Researcher: The target is a HEPN domain-containing protein, with this sequence: MKESEDAFAHGHLGNSVNRSYYAMFTAARALLALKEKDSSKHSGVIALFNQYIVKVGLLPREFSKFLRDAKRLRENSDYGDFVEITKEDAQVQLEDAKKFVEEAGKTLQKMIENPQ

The starting nanobody is: EVQLLESGGGEVQPGGSLRLSCAASGFTISDYLTSWYRQAPGKQREWVSIILNDEFAGYAESVKGRFTISRDNAKNTLYLQMSSLRAEDTAVYYCARLGPVGPSSRRDAGRTYWGQGTLVTVKP

In silico complex, binder last:
Amino acid sequence: MKESEDAFAHGHLGNSVNRSYYAMFTAARALLALKEKDSSKHSGVIALFNQYIVKVGLLPREFSKFLRDAKRLRENSDYGDFVEITKEDAQVQLEDAKKFVEEAGKTLQKMIENPQ
Amino acid sequence: EVQLLESGGGEVQPGGSLRLSCAASGFTISDYLTSWYRQAPGKQREWVSIILNDEFAGYAESVKGRFTISRDNAKNTLYLQMSSLRAEDTAVYYCARLGPVGPSSRRDAGRTYWGQGTLVTVKP
């Protein structure tokens, strides 16, 4: 059983949300590296992703939202905020992450063929 | 040194099946986002499938339901199981190593490594 889906199935929603975030973060960094962009801070990676990938039309605007929402939900999980992580929240993050990884593959290939 | 070696290509009739393999050396395959691409004559290279792990895999719409990406970490090998093959699937298939898994910075982040490719021909 996959770790993120296993955590979801066993009620480990914080772990599932965290893994979904890191899947999207990994894909975002792979795309940014082709633009020779990186940051030591998660917020910097997200800002660069918006600037160099989304705003130039390589991925739709919703992908910046996916990444920002995932980071916020992970932070709620990590810092013990009063906002509870629901199964519905975790499921949305999982589906966003699956879509993100899939679309990154399509976009990464296009960027390799047409480096800018 | 990072190397990727594809095998398993060949000629097949429409509706047939093939399993492509990509033997990885110089890195641990489970530590990286890995992918299959293909290039038909006269066309741009096209993404086919991507896998981060068993949980996160994706497919091009043209191959969904027919192709399955997987890997065997013990053999350090990436696979593409192809079924219900069509003439439009004729291409040279490449595996690729993309960026490392996780938020931790790793050396080679942002480098893409390609294999030499294996030819799949689906007879008309």
């Amino acid at each position: 059983m996959k770790e993120s889906e296993d955590a979801f199935a066993h009620g480990h929603l914080g772990n599932s949300v965290n893994r979904s975030y890191y899947a999207m973060f990994t894909a975002a960094r792979a795309l940014l590296a082709l633009k020779e962009k990186d940051s030591s801070k998660h917020s910097g990676v997200i800002a660069l992703f918006n600037q160099y990938i989304v705003k130039v039309g390589l991925l739709p605007r919703e992908f910046s939202k996916f990444l920002r929402d995932a980071k916020r939900l992970r932070e709620n999980s990590d810092y013990g905020d009063f906002v509870e992580i629901t199964k519905e929240d975790a499921q949305v993050q999982l589906e966003d992450a699956k879509k993100f990884v899939e679309e990154a593959g399509k976009t990464l290939q296009k960027m390799i063929e047409n480096p800018q | 040194e990072v190397q990727l070696l594809e095998s398993g290509g060949g000629e097949v009739q429409p509706g047939g099946s093939l399993r492509l393999s990509c033997a990885a050396s110089g890195f641990t395959i489970s530590d990286y986002l890995t992918s299959w691409y293909r290039q038909a004559p006269g066309k741009q290279r096209e993404w086919v499938s991507i896998i981060l792990n068993d949980e996160f895999a994706g497919y091009a719409e043209s191959v969904k339901g027919r192709f399955t990406i997987s890997r065997d970490n013990a053999k350090n090998t990436l696979y593409l199981q192809m079924s219900s093959l069509r003439a439009e699937d004729t291409a040279v298939y490449y595996c690729a190593r993309l960026g490392p898994v996780g938020p931790s910075s790793r050396r080679d982040a942002g480098r893409t490594y390609w294999g030499q490719g294996t030819l799949v021909t689906v007879k008309p």

Modeller: All the structures and binding effects discussed here are computed predictions, not measurements.

Researcher: Binder D54 in CDR2 has no steady target contact, while L98 in CDR3 rests against target L108. Does D54I+L98M compromise recognition of the target?

Modeller: Yes, predicted recognition is severely compromised. No reliable binding pose emerges, so contacts cannot tell us which substitution is responsible.

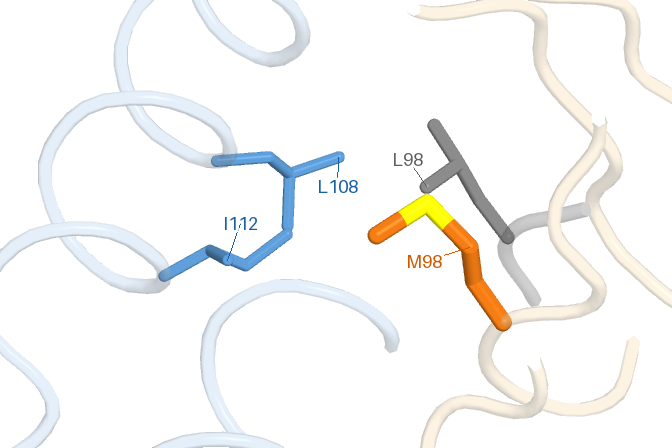
Binder L98M near target L108 and I112, with the old side chain gray, the new one orange and target residues blue. Here and below, any dashes link polar atoms that lie close in one sampled model; the text goes by what most predictions agree on, which may be fewer bonds.

Researcher: Binder F56 in CDR2 nestles among target A23, L94, A97 and K98. Would ordering D54S+F56N give me a better binder than I have now?

Modeller: No, a far worse binder is predicted, with no dependable pose. Asparagine probably cannot replace an aromatic ring in that largely nonpolar patch, although D54S may also contribute.

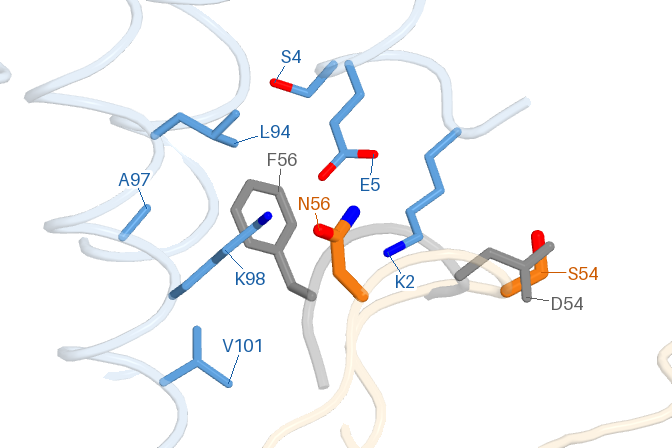
Binder D54S+F56N laid onto the earlier pose, with target residues including L94, A97, K98 and V101.

Researcher: Binder Y59 in CDR2 makes a backbone hydrogen bond to target E102. Is the D54S+Y59N mutant a stronger binder?

Modeller: No, it's predicted to be much weaker, and it cannot be placed with confidence. A backbone bond need not depend on the side chain, so the cause is unclear. Every mutant so far replaces D54, which might matter despite lacking a steady contact.

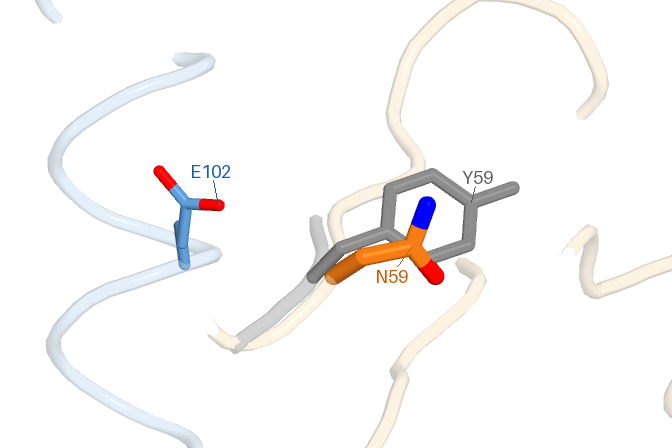
Binder Y59N laid onto the earlier pose, beside target E102.

Researcher: Back at binder L98, which touches target L108, does L98I compromise recognition?

Modeller: No, predicted recognition improves, and this becomes the parent sequence. I98 still meets target L108, and binder G102 gains a backbone hydrogen bond to target R29. Isoleucine keeps the hydrophobic character but branches closer to the backbone, which may position CDR3 more favorably.

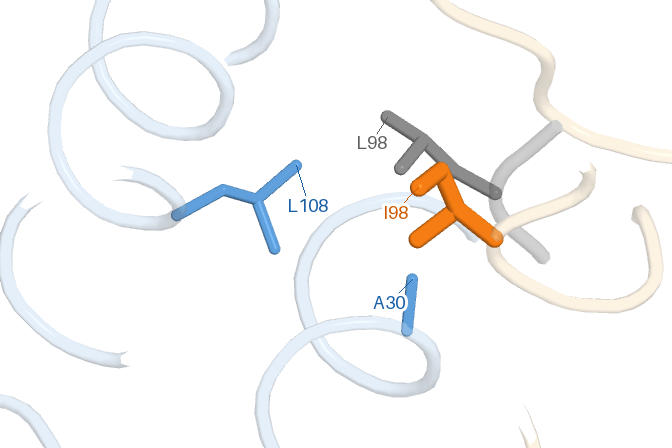
Binder L98I with target A30 and L108.

Researcher: In CDR3, binder P103 grazes target R29, and binder G110 grazes target A33. Would ordering P103L+G110D give me a better binder?

Modeller: No, the prediction is a far worse binder, without a trustworthy pose. Proline restricts the backbone and glycine allows unusual turns, so replacing them may disturb the loop, but their effects cannot be separated.

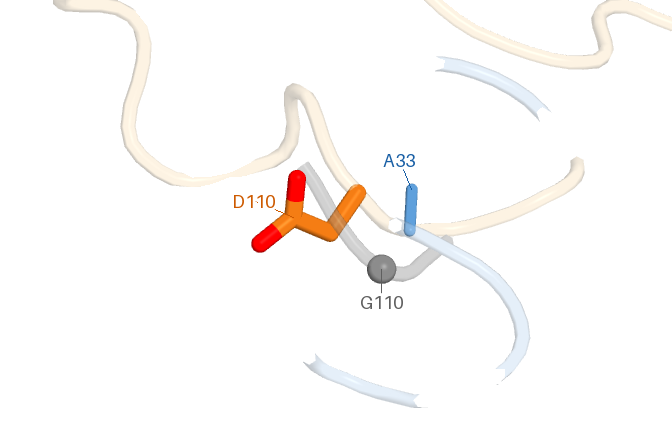
Binder G110D laid onto the earlier pose, beside target A33.

Researcher: Close to G110 in CDR3, binder T112 only just reaches target L34. Is the G110V+T112H mutant a stronger binder?

Modeller: No, it's expected to be much weaker. No convincing complex forms in the prediction. Both side chains grow and might crowd the area around target A33 and L34, or the loop may need its glycine.

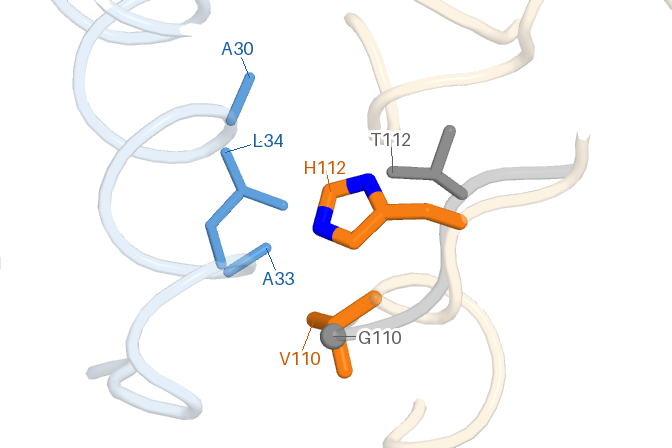
Binder G110V+T112H with target A30, A33 and L34.

Researcher: Binder A57 in CDR2 has no steady contact, and G102 in CDR3 has that backbone bond to target R29. Does A57T+G102K compromise recognition?

Modeller: No, modelled recognition improves, so both substitutions join L98I in the parent sequence. T57 only brushes target V101, and K102 brushes target R29 without the hydrogen bond. Elsewhere, binder L33, I98 and P100 gain packing against target A30, L34 and A33 respectively, while binder E55 leaves target L94. The benefit seems indirect, perhaps a closer fit along that helix, and neither substitution can take sole credit.

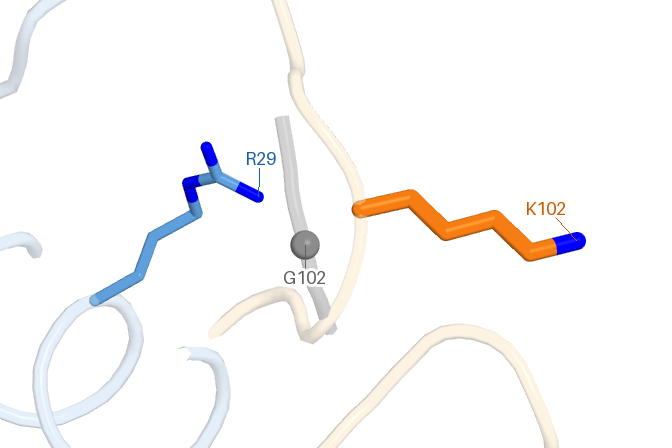
Binder G102K beside target R29, with the old binder laid onto the new pose.

Researcher: Binder L52 in CDR2 lies against target A23 and T26, and binder T112 skims target L34. Would ordering L52I+T112V give me a better binder?

Modeller: No, an equivalent binder is predicted, so the parent sequence stays. I52 adds target A27 and V101 to its contacts and V112 meets target I112, but binder I98 loses target L34. The gains and losses may cancel.

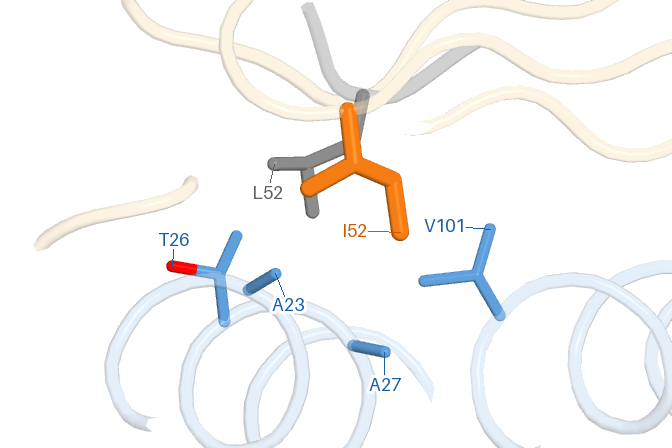
Binder L52I with target A23, T26, A27 and V101.

Researcher: Binder T57 lightly touches target V101, and binder P103 now sits against target R29. Is the T57P+P103G mutant a stronger binder?

Modeller: No, its predicted binding is far weaker. P57 keeps the light touch, but G103 has no steady contact. Binder Y59 loses its bond to target E102, although binder W47 and L52 gain packing with target E102 and V101 respectively. Adding a proline may distort CDR2, removing one may loosen CDR3, or both.

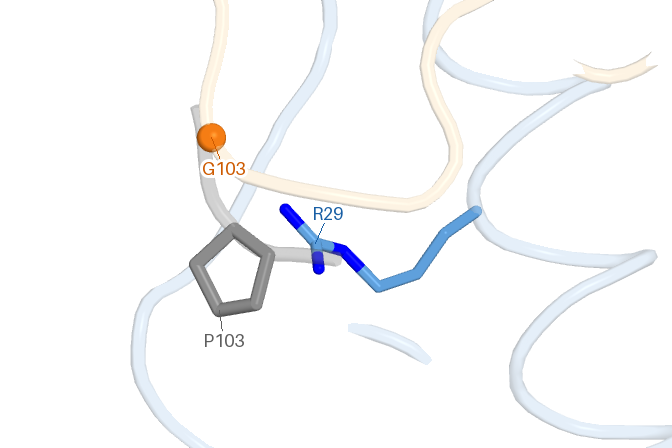
Binder P103G beside target R29.

Researcher: Does L52I alone, replacing the binder leucine against target A23 and T26, compromise recognition?

Modeller: Yes, predicted recognition is compromised. I52 touches target T26, A27 and V101 but leaves A23, and binder Y59 loses its bond to target E102. Binder E55 gains packing and a backbone bond with target M1, but approaches the like-charged target E3. The branched side chain may shift CDR2 unfavorably, which suggests that T112V compensates in the earlier pair.

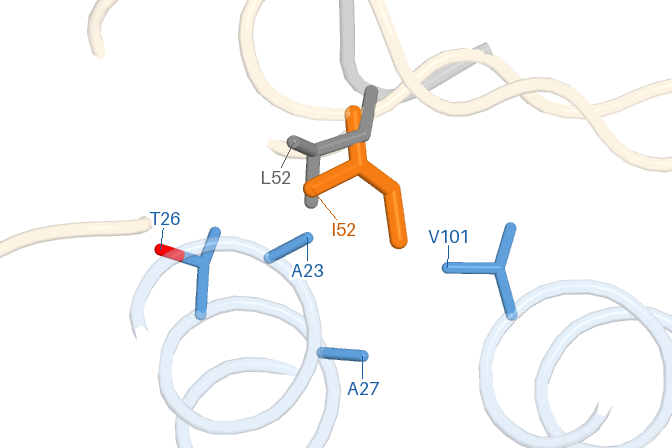
Binder L52I on its own, with target A23, T26, A27 and V101.

Researcher: Binder A109 in CDR3 makes a glancing contact with target A33. Would ordering A109L give me a better binder?

Modeller: No, the prediction is an equivalent binder, and it isn't carried forward. L109 lies against target A33 and E36, and binder G110 gains a backbone-to-backbone hydrogen bond with target A33. These added contacts don't explain the lack of benefit.

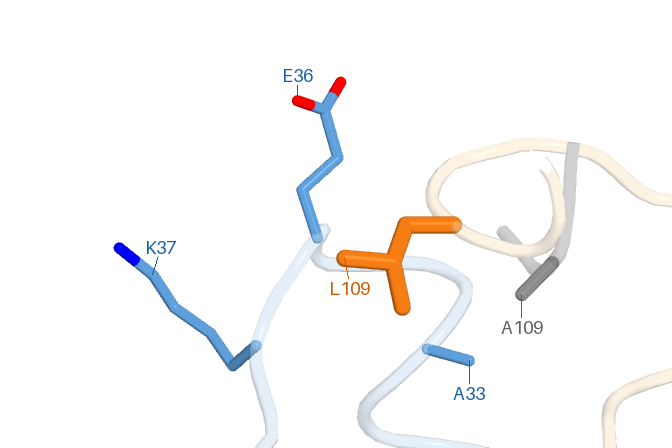
Binder A109L with target A33, E36 and K37.

Researcher: In CDR3, binder G99 just reaches target A30, and binder P103 rests on target R29. Is the G99F+P103A mutant a stronger binder?

Modeller: No, it's predicted to bind about as well, so the parent sequence stands. F99 covers target R29, A30 and A33, while A103 only grazes target Y22 and R29. Binder E55 gains target L94, and binder F56 trades target V101 for S20, but binder L33 and I98 lose target A30 and L34 respectively. The new ring may displace about as much useful packing as it adds.

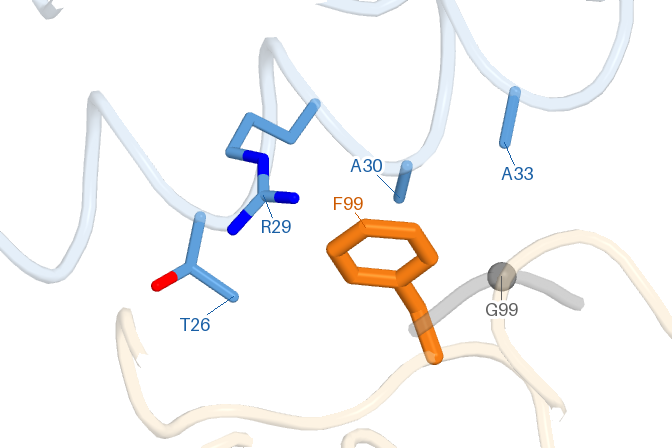
Binder G99F with target T26, R29, A30 and A33.

Researcher: Binder Y59 has its backbone bond to target E102, and binder K102 brushes target R29. Does Y59N+K102W compromise recognition?

Modeller: Yes, modelled recognition suffers badly. N59 retains only a faint contact with target E102, and W102 settles against target Y22. Tyrosine may help hold the backbone in place for that bond. This fits both Y59N mutants, though neither isolates the substitution.

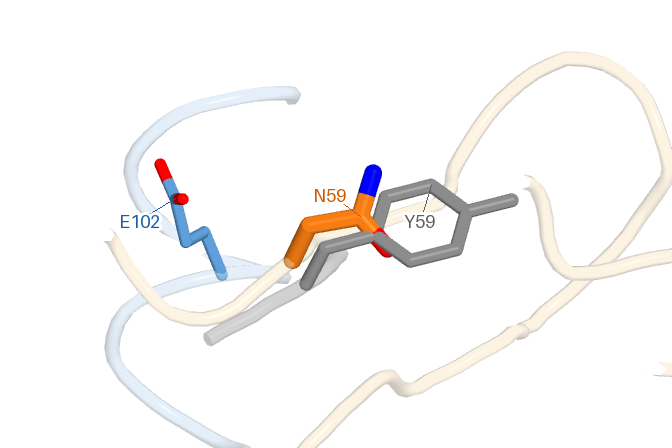
Binder Y59N beside target E102.

Researcher: Binder E55 in CDR2 now forms a salt bridge with target R19, while binder P103 contacts target R29. Would ordering E55Q+P103Y give me a better binder?

Modeller: No, a far worse binder is expected, and the pose changes. Q55 hydrogen-bonds to the backbone of target M1, and Y103 lies against target S40. Neutral glutamine cannot keep the salt bridge, and tyrosine may not fit where proline does. Either could move the binder.

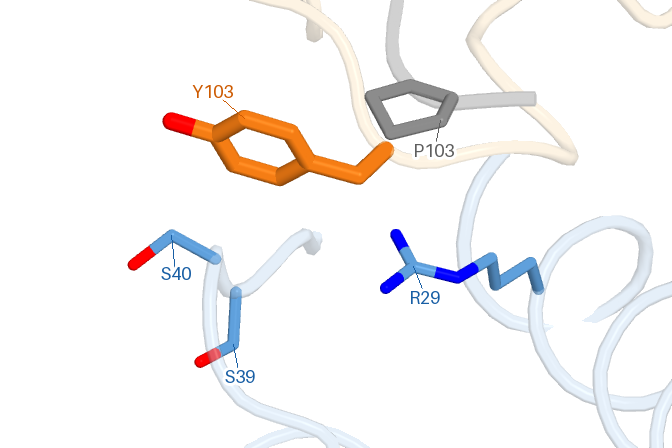
Binder P103Y with target R29, S39 and S40.

Researcher: Binder L33 in CDR1 presses against target A30. Is the L33V mutant a stronger binder?

Modeller: No, it's predicted to be much weaker. V33 still reaches target A30, but binder I50 loses target G105, and binder F56 loses target K98 and V101. Binder L52 gains target V101, and the binder's own V101 gains a backbone bond to target R29. The shorter side chain probably makes the nanobody settle differently, at a cost to packing elsewhere.

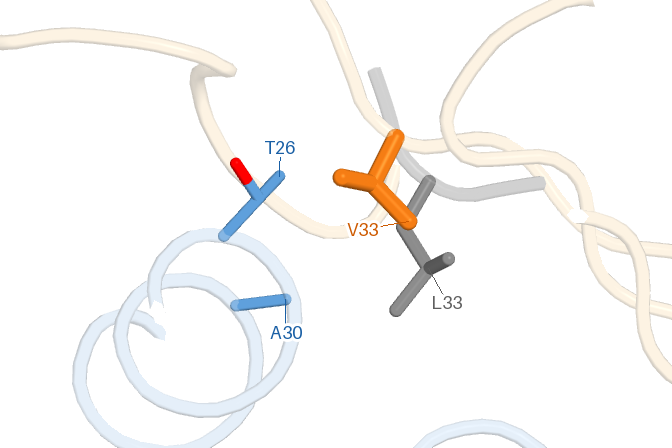
Binder L33V with target T26 and A30.

Researcher: In CDR3, binder P100 and V101 sit against target A33 and T26 respectively. Does P100Y+V101D compromise recognition?

Modeller: Yes, the prediction is poorer recognition. Y100 only skims target R29 and A33, and D101 grazes R29 without forming a salt bridge. Binder I98 and P103 also lose their packing with target L34 and R29 respectively. Compact nonpolar residues seem to suit this stretch better than the bulky and charged pair.

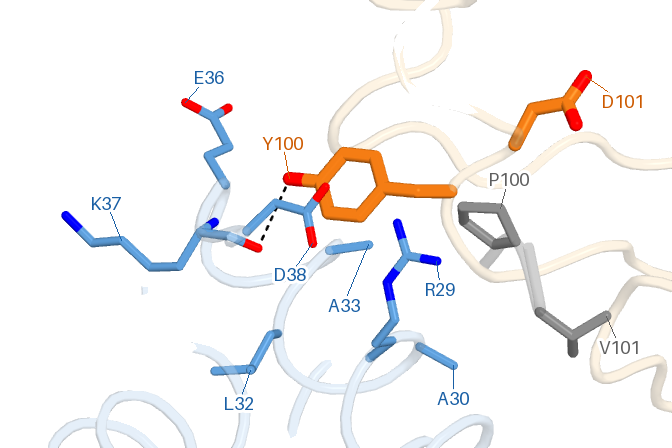
Binder P100Y+V101D with target residues including R29, A30, L32 and A33.

Researcher: Returning to binder L52, against target A23 and T26, would ordering L52Y give me a better binder?

Modeller: No, a far worse binder is predicted, with no reliable pose. The space against this helix is probably too tight for a rigid ring with a polar tip. Since isoleucine alone also does worse, shape appears to matter along with size.

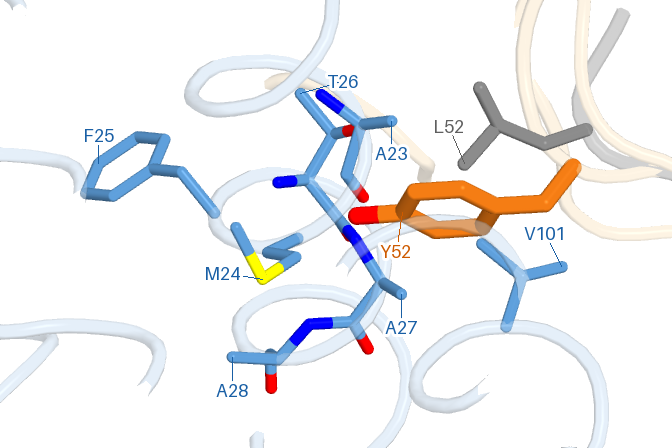
Binder L52Y laid onto the earlier pose, with target residues including A23, T26, A27 and V101.

Researcher: Binder E55 pairs with target R19 in the parent sequence. Is the E55W mutant a stronger binder?

Modeller: No, its computed binding is far weaker. W55 leans on target K2 in place of the salt bridge, and binder F56 gains target S4 while losing R19. Both replacements of E55 remove its charge, so the pairing with arginine likely matters, although tryptophan's bulk may also hurt.

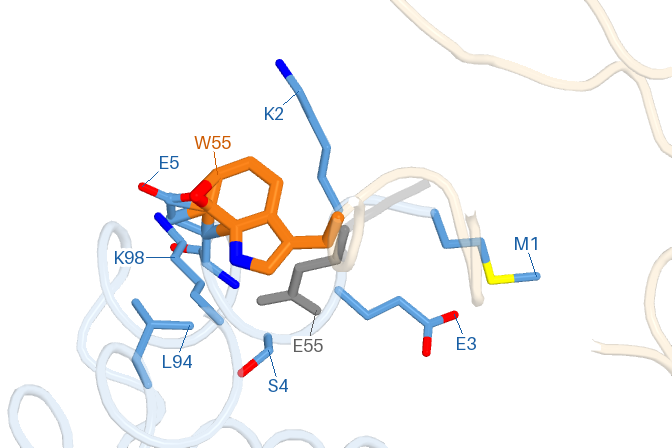
Binder E55W with target residues including M1, K2, E3 and S4.

Researcher: Which design is best overall?

Modeller: The one carrying A57T+L98I+G102K. It is predicted to bind far better than the starting nanobody, with moderate confidence in the modelled interface. Its sequence is: EVQLLESGGGEVQPGGSLRLSCAASGFTISDYLTSWYRQAPGKQREWVSIILNDEFTGYAESVKGRFTISRDNAKNTLYLQMSSLRAEDTAVYYCARIGPVKPSSRRDAGRTYWGQGTLVTVKP

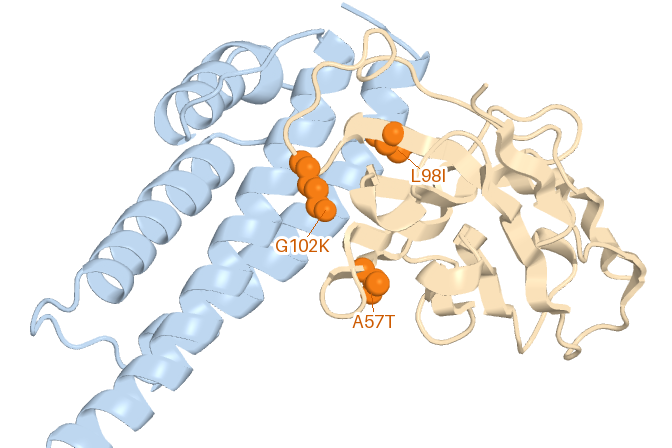
The whole final complex, with the target pale blue, the binder pale orange and the side chains of A57T, L98I and G102K as orange spheres.

Researcher: What does this target want from a binder?

Modeller: The predictions favor closely fitted nonpolar side chains against its helices. Binder F56 supplies an aromatic ring among target R19, A23, L94, A97, K98 and V101. Leucine suits binder position 33, against target A30, and position 52, against target A23 and T26. Isoleucine suits binder position 98, against target L34 and L108. Compact binder P100, V101 and P103 cover target A33, T26 and R29 respectively.

The favored design also keeps its polar links: acidic binder E55 with target R19, and both basic binder K64 and the Y59 backbone bond with target E102. The framework takes part too, though no mutant probes it. Binder R45 and W47 make backbone bonds to target Q109, W47 lies over target G105 and K106, and aromatic binder Y37 and W114 meet target I112. Binder T57 and K102 are favored as a pair, despite their light contacts.

The predictions argue against shortening binder L33, putting tyrosine or an unaccompanied isoleucine at 52, or swapping the acid at 55 for a bulky neutral residue. Replacing binder D54, F56, Y59 or G110 also looks risky, as do most changes to P100, V101 and P103, but that evidence comes only from paired substitutions. Extra contacts alone bring no dependable gain, so the predictions favor changes that preserve the fit across the whole interface.